# Shaping a nanobody against a fungal lipid transfer protein

The target is the phosphatidylglycerol/phosphatidylinositol transfer protein from Agaricales.

Target sequence: MKFTALFSLLSVAATVTAQNIALSFPTANATVTAGQNTTVQVSFPNSLTSVQHVSLVISLASCGQANECPSSAYETLGTPMYVGGFDPQYHESALPPYQNFSVQIPEGTAEGTNLLTVAHFMLLGASFVPILDFSNATVYATSA

Starting nanobody, numbered sequentially along the chain: EVQLVESGGGLVQAGGSLRLSCVASGITGGLLAMAWYRQPPGNERDWVATIFLDVTNYADSVKGRFTVSRDNAKNTLYLQMNSLEPEDTATYYCWDLVRKIWGQGTLVTVSS

This is the structural model for those sequences.
């Protein structure tokens, strides 16, 4: 008589792919004000593989009144607040390199929960492997 | 279900041109980030070109000869290939960097 042991430890291994950016600011549920600037801090840890930073997009999308944020934010980035380069620098010797962006929250931003998404396009290594990476945070938008 | 379908491949003489298309169906958003890869006979897939928003990048072997573009109204990715060489013979695949799906491929054969 043989009992089959179920092995289910390797679930969600696809979510372990390297995430090369981290969104340090804003933190989850930080308050932002429509029409005003806020700081977005994007970190990029050092790695053994060379990286060409090609472009970065910072965007904002409404989660609606039921706080149901887009489940595939990557398909609906919302309103871009920054489109440009990414040049992270060391500032504190104990922390990874980062860049701060001062972005204006659009004046028409819906009050309540919004999803702030950073999309980072880069080329990895001598083979120039194209990678698109995402990091996001929910923020609470208020009127000015 | 999201699907990518390439077309426009075929037989062409060296120095000729082809335009490949990749049509996306079943998507609810646009084509944010797309790439072309190619697989020469008996070899691994090699990166050819990428488009992210309006930023394009190319492998050194195709710079100046190939142009990637996109028509979001038609959910279509293009690869214009000029000055084709026999070394460009391959099956060409489109790749959605966001959704992580491949097309089925279209064969390009460049004869000397």
């Amino acid at each position: 008589m043989k009992f089959t042991a179920l092995f289910s430890l390797l679930s969600v291994a696809a979510t372990v792919t390297a995430q090369n950016i981290a969104l340090s600011f804003p933190t989850a549920n930080a308050t932002v004000t429509a029409g005003q600037n806020t700081t977005v801090q994007v970190s990029f840890p050092n790695s053994l593989t060379s990286v060409q930073h090609v472009s970065l997009v910072i965007s904002l999308a409404s989660c609606g009144q039921a706080n149901e944020c887009p489940s595939s934010a990557y398909e609906t980035l919302g309103t871009p607040m920054y489109v440009g380069g990414f040049d992270p620098q060391y500032h504190e010797s104990a922390l990874p390199p980062y860049q701060n962006f001062s972005v204006q929250i659009p004046e028409g931003t819906a009050e309540g929960t919004n999803l702030l998404t950073v999309a980072h396009f880069m080329l990895l290594g001598a083979s120039f492997v194209p990678i698109l990476d995402f990091s996001n945070a929910t923020v609470y938008a208020t009127s000015a | 279900e999201v699907q990518l379908v390439e077309s426009g491949g075929g037989l062409v003489q060296a120095g000729g041109s082809l335009r490949l298309s990749c049509v996306a169906s079943g998507i609810t958003g646009g084509l944010l980030a797309m790439a072309w890869y190619r697989q020469p006979p008996g070899n691994e897939r090699d990166w050819v070109a990428t488009i992210f928003l309006d930023v394009t990048n190319y492998a050194d072997s195709v710079k100046g000869r190939f142009t990637v573009s996109r028509d979001n109204a038609k959910n279509t990715l293009y690869l214009q290939m000029n000055s084709l060489e026999p070394e460009d013979t391959a099956t060409y695949y489109c790749w959605d960097l966001v959704r992580k799906i491949w097309g089925q491929g279209t064969l390009v054969t460049v004869s000397s």

Nothing here is measured at the bench: structures and binding effects alike are computed.

## The CDR loops

Problem: The starting design has no reliably modelled pose, so its contacts are unknown. What happens with one mutation in each binding loop, G29R+F52E+R99T?

Solution: Predicted affinity falls, and the starting design remains the current lead. The variant cannot be placed reliably either, so no contact explains the result.

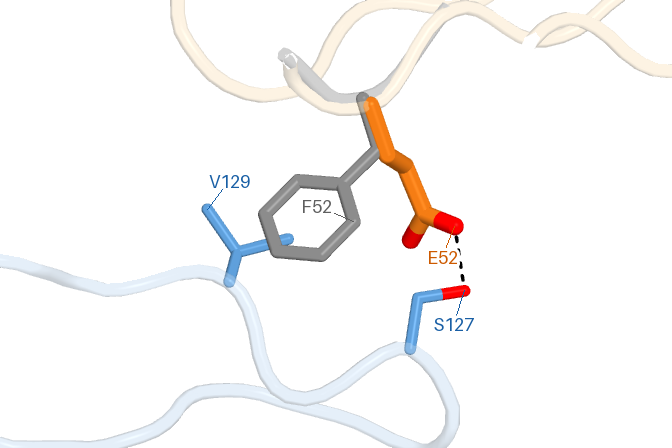
F52E near target Ser127 and Val129, with the old binder overlaid on the new pose, the old side chain gray, the new one orange and target residues blue. Dashes in these pictures mark polar contacts in a single prediction; the description keeps to bonds found in a majority of the models.

Problem: G30A+F52Y+V55A adds a methyl group in CDR1, while in CDR2 it adds a hydroxyl and trims a valine. How do these modest changes fare?

Solution: The modelled interaction gets weaker and the set is dropped. The pose is still uncertain, and the three effects cannot be separated.

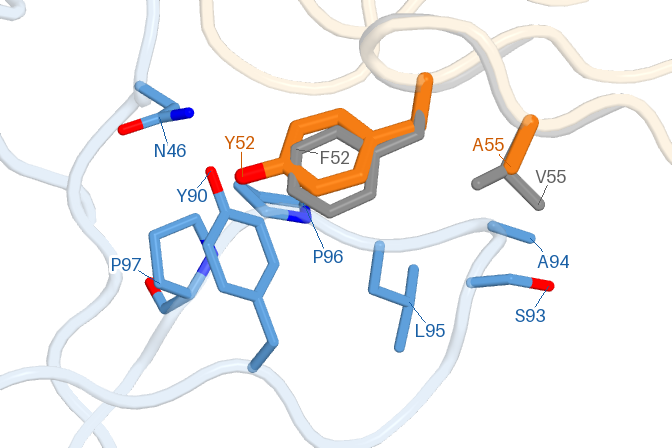
F52Y and V55A with target Asn46, Tyr90 and Ser93 through Pro97, the old binder overlaid on the new pose.

Problem: What does L32V do alone, shortening a hydrophobic side chain in CDR1?

Solution: It lowers predicted affinity, so the binder keeps Leu32. Without a trustworthy pose for either design, the cause stays open.

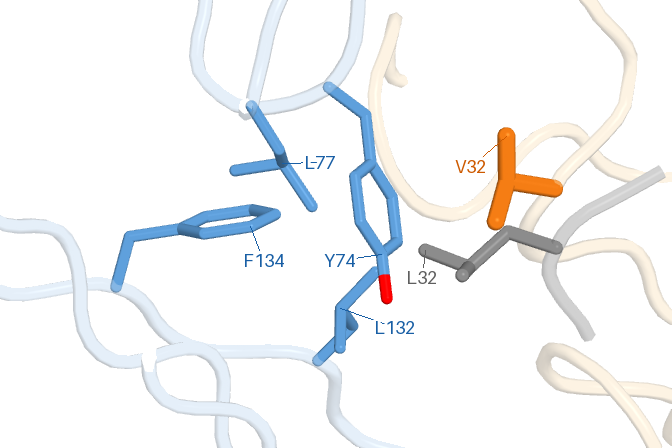
L32V beside target Tyr74, Leu77, Leu132 and Phe134.

Problem: G29L+V55F+N57E puts a leucine in CDR1, and an aromatic ring and an acid in CDR2. What follows?

Solution: Predicted affinity rises, and this becomes the current lead, now with a definite pose. Binder Leu29 rests against Glu75 in a target loop, while binder Phe55 and Glu57 meet the target's strand residues Val83 and Val54, respectively. Larger side chains plausibly offer more surface to bury, though this trial cannot credit any single mutation.

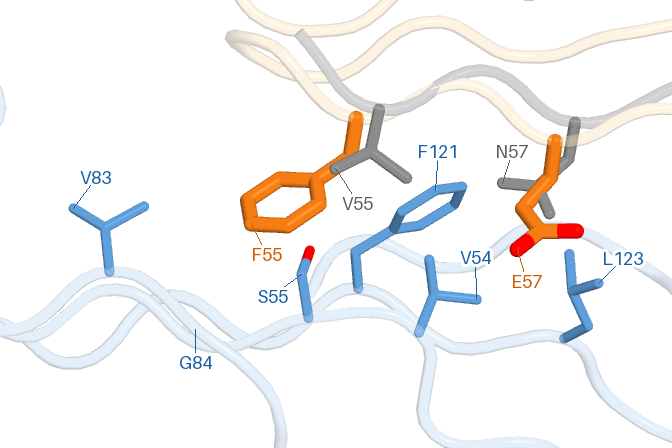
N57E and V55F with target Val54, Ser55, Val83, Gly84, Phe121 and Leu123.

## CDR1 and CDR3 near the target's Tyr74 and Glu75

Problem: Binder Leu29 lies against the target's acidic Glu75. What comes of putting a positive charge there with L29R?

Solution: Predicted affinity is essentially unchanged, and the current lead keeps leucine. The arginine preserves the contact and adds a salt bridge to target Glu75. The cost of desolvating and ordering the charged pair may cancel its attraction.

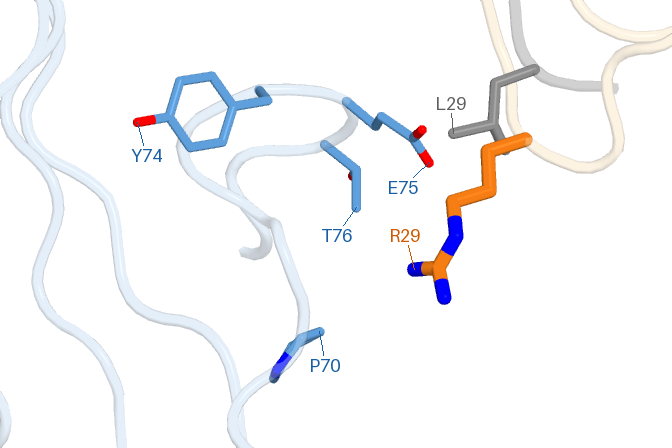
L29R with target Pro70, Tyr74, Glu75 and Thr76.

Problem: Binder Leu29 touches target Glu75, binder Glu57 touches target Val54, and CDR3's Leu97 sits against target Phe121, Pro130 and Leu132. What if all three shrink, in L29S+E57V+L97A?

Solution: The modelled interaction weakens, the pose becomes uncertain, and the current lead stands. Lost packing is a reasonable guess, but it cannot be assigned to one position from this trial.

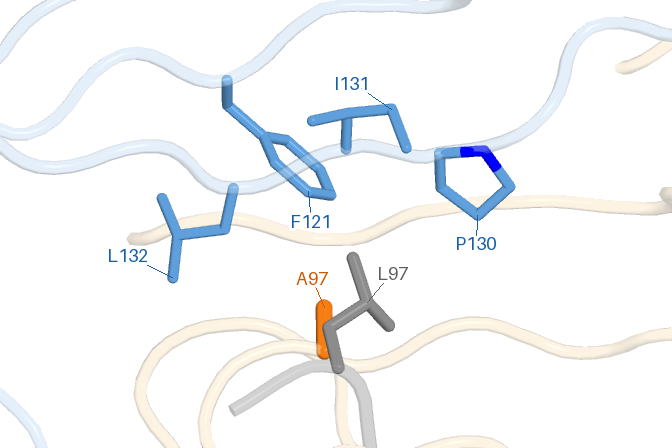
L97A with target Phe121, Pro130, Ile131 and Leu132.

Problem: Arg99 in CDR3 only grazes target Tyr74. How does the design respond to R99T?

Solution: Predicted affinity falls sharply and no dependable pose remains, so arginine stays. Its slight contact does not explain so large a loss.

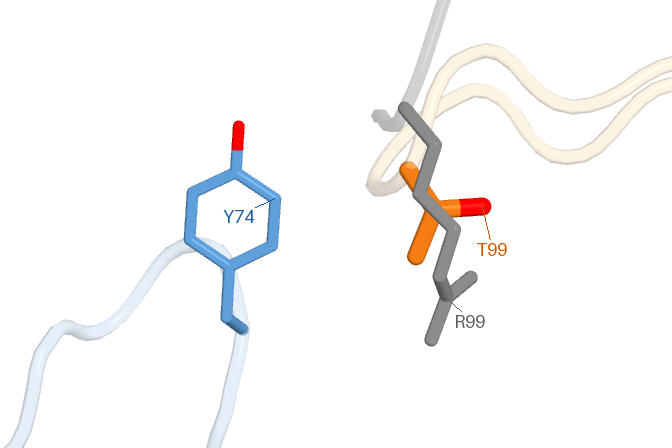
R99T next to target Tyr74.

## The target's strand face and its rim

Problem: Phe52 in CDR2 nestles against the target's Val57, Ala119 and Leu132. What does F52Q do by exchanging its ring for an amide?

Solution: The modelled interaction gets much weaker and loses its defined pose, so the binder retains Phe52. Those three target side chains are nonpolar, and probably suit a broad ring better than an amide that needs hydrogen bonds.

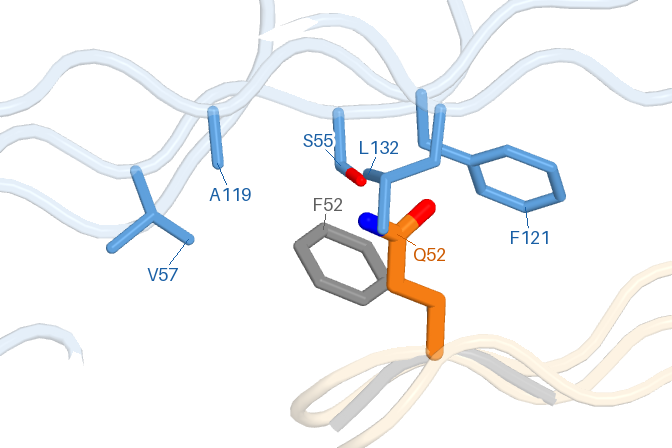
F52Q overlaid on the earlier design's pose, with target Ser55, Val57, Ala119, Phe121 and Leu132.

Problem: Binder Leu97 contacts target Phe121, Pro130 and Leu132. What is the effect of L97A by itself?

Solution: A steep fall in predicted affinity follows, leaving the binder's placement unclear, and leucine is kept. Alanine is probably too short to reach this hydrophobic cluster. That could also account for the loss with L29S+E57V+L97A.

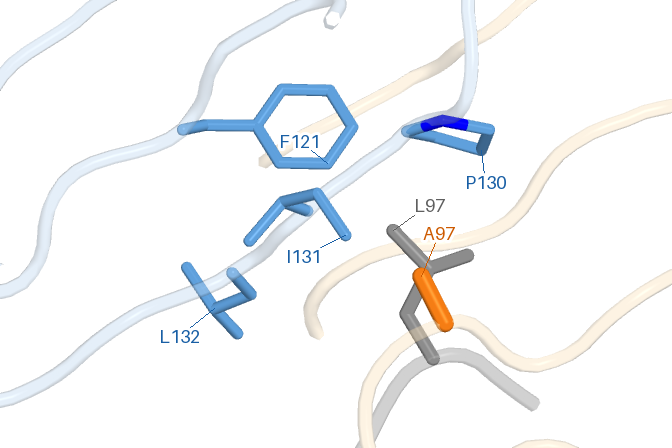
L97A among target Phe121, Pro130, Ile131 and Leu132.

Problem: Back at binder Arg99, with its glancing touch on target Tyr74, what happens when R99E reverses the charge?

Solution: Predicted affinity drops far below that of the current lead, with no reliable pose, and the mutation is discarded. Since both a neutral and an acidic replacement do badly, arginine may support the loop's shape or the overall charge balance. The contacts cannot settle this.

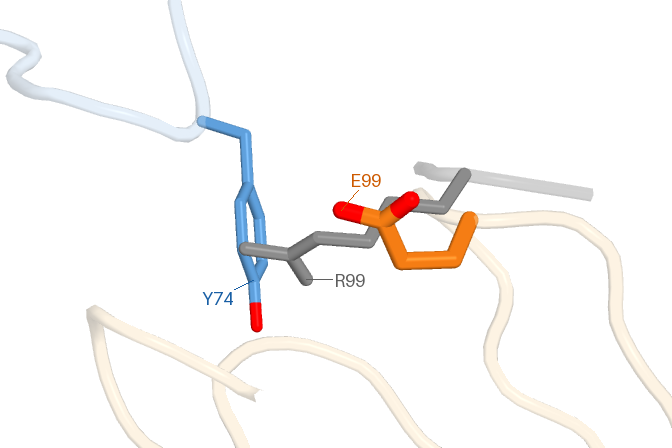
R99E next to target Tyr74.

Problem: Binder Leu29 and Phe55 touch target Glu75 and Val83, respectively. What results from L29G+F55V+L97A, which restores their starting residues and also trims the leucine facing target Phe121, Pro130 and Leu132?

Solution: The modelled interaction becomes far weaker, the pose is unresolved, and the current lead is unchanged. L97A alone causes a large loss, so this says little about the two reversions.

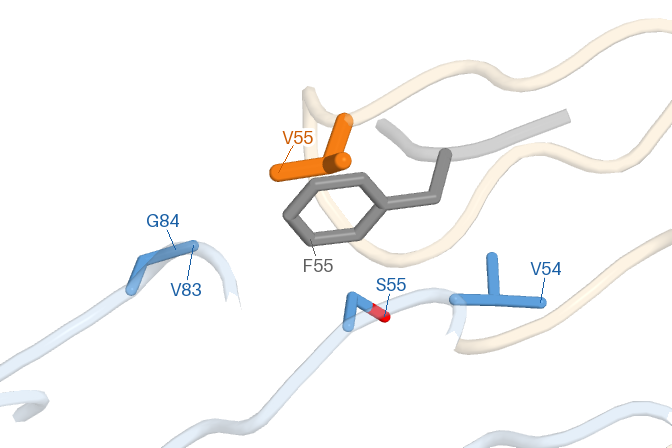
F55V with target Val54, Ser55, Val83 and Gly84.

## CDR2 around the target's Val54 and Phe121

Problem: Binder Glu57 leans on target Val54. How does E57V fare on its own?

Solution: Predicted affinity rises, making this the current lead. The valine keeps the contact with target Val54 and adds target Phe121. A compact nonpolar group likely suits these neighbours better than a carboxylate. In L29S+E57V+L97A, the accompanying mutations apparently mask this benefit.

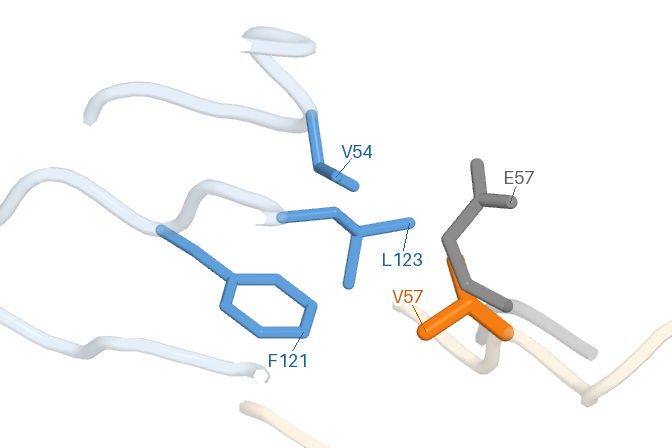
E57V with target Val54, Phe121 and Leu123.

Problem: Thr50 in CDR2 touches target Phe121. What does a larger, more hydrophobic side chain bring in T50L?

Solution: The modelled interaction gets weaker, so the mutation is left behind. Leucine reaches target Pro130 as well as Phe121, but the binder's framework Trp47 loses contact with target Leu123. The extra bulk may disturb the fit of the neighbouring surface.

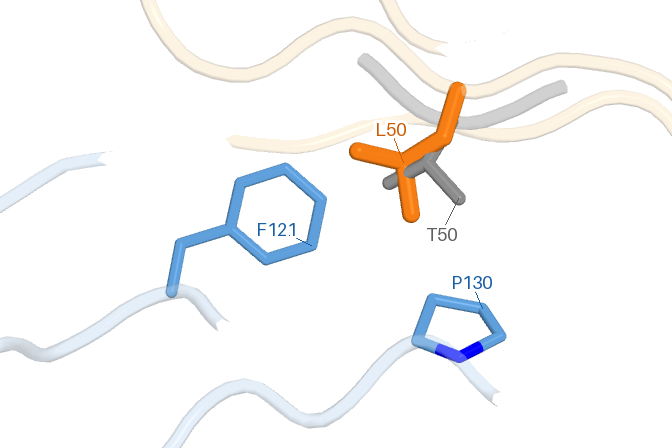
T50L with target Phe121 and Pro130.

Problem: Binder Val57 sits against target Val54 and Phe121. What changes when V57L adds one carbon?

Solution: Predicted affinity falls steeply, the pose turns uncertain, and valine stays. Both residues are hydrophobic, so shape is the likely issue: leucine is longer and branches farther from the backbone, which may crowd the site.

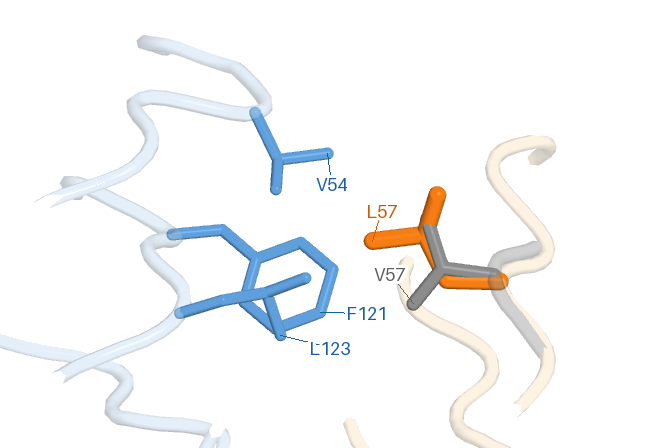
V57L overlaid on the earlier design's pose, with target Val54, Phe121 and Leu123.

Problem: What if binder Thr50, still against target Phe121, is reduced to a methyl side chain by T50A?

Solution: The modelled interaction gets much stronger, and the mutation is carried forward. Alanine touches target Phe121 and Pro130. Binder Trp47 gains hydrogen bonds to the backbone of target Ser127 and Phe128, plus packing against target Val129. Leucine at position 50 reaches the same two partners as alanine, so the gain probably comes from the smaller residue letting the framework settle closer.

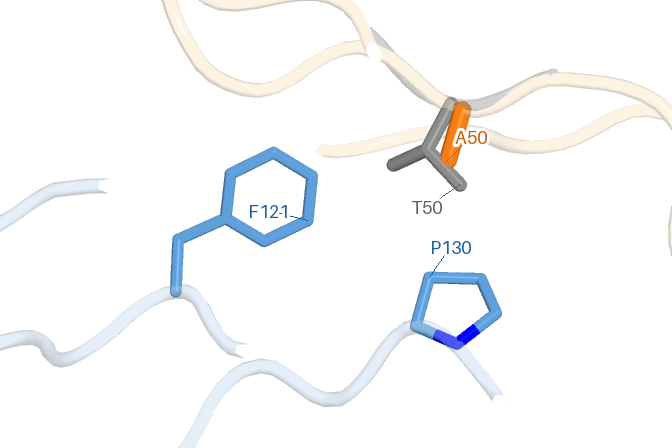
T50A with target Phe121 and Pro130.

## The whole interface

The best design overall is the starting nanobody with G29L+T50A+V55F+N57V, and its predicted affinity is far higher, with a confidently modelled interface.

Final sequence: EVQLVESGGGLVQAGGSLRLSCVASGITLGLLAMAWYRQPPGNERDWVAAIFLDFTVYADSVKGRFTVSRDNAKNTLYLQMNSLEPEDTATYYCWDLVRKIWGQGTLVTVSS

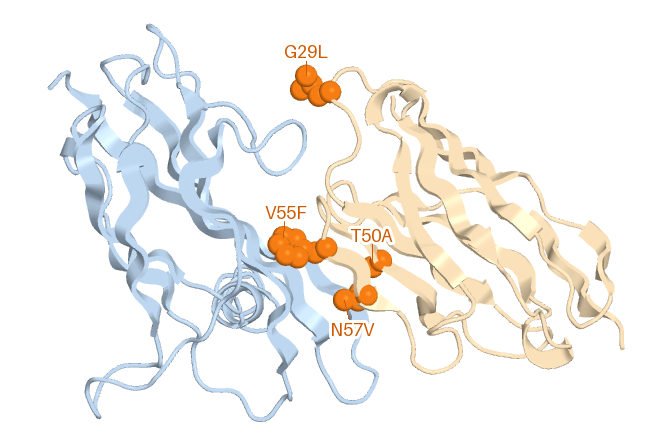
The final complex, with the target pale blue, the binder pale orange and side chains that differ from the start as orange spheres.

## What this target wants

The predictions favor a closely fitted hydrophobic surface across the target's strands, especially around its Phe121 and Leu132. Binder position 52 prefers an aromatic ring to an amide, and in the final model it covers target Val57, Leu77, Phe121 and Leu132. Binder position 97 needs leucine's reach, ending up against target Ile131 and Leu132.

Beside target Phe121, compact side chains are favored: valine at binder position 57 and alanine at 50. The alanine appears to let framework Trp47 engage the target from Ser127 to Pro130.

Binder Phe55 touches target Ser55, Val83 and Phe121, and binder Val98 touches target Tyr74 and Phe134, though neither is tested alone. Binder Leu32, on target Leu77 and Phe134, outperforms valine in the starting design. Binder position 29 accepts leucine or arginine about equally.

The predictions argue against leucine at binder positions 50 and 57, glutamine at 52, shorter side chains at 32 and 97, and exchanging Arg99 for threonine or glutamate, however slight its contact looks.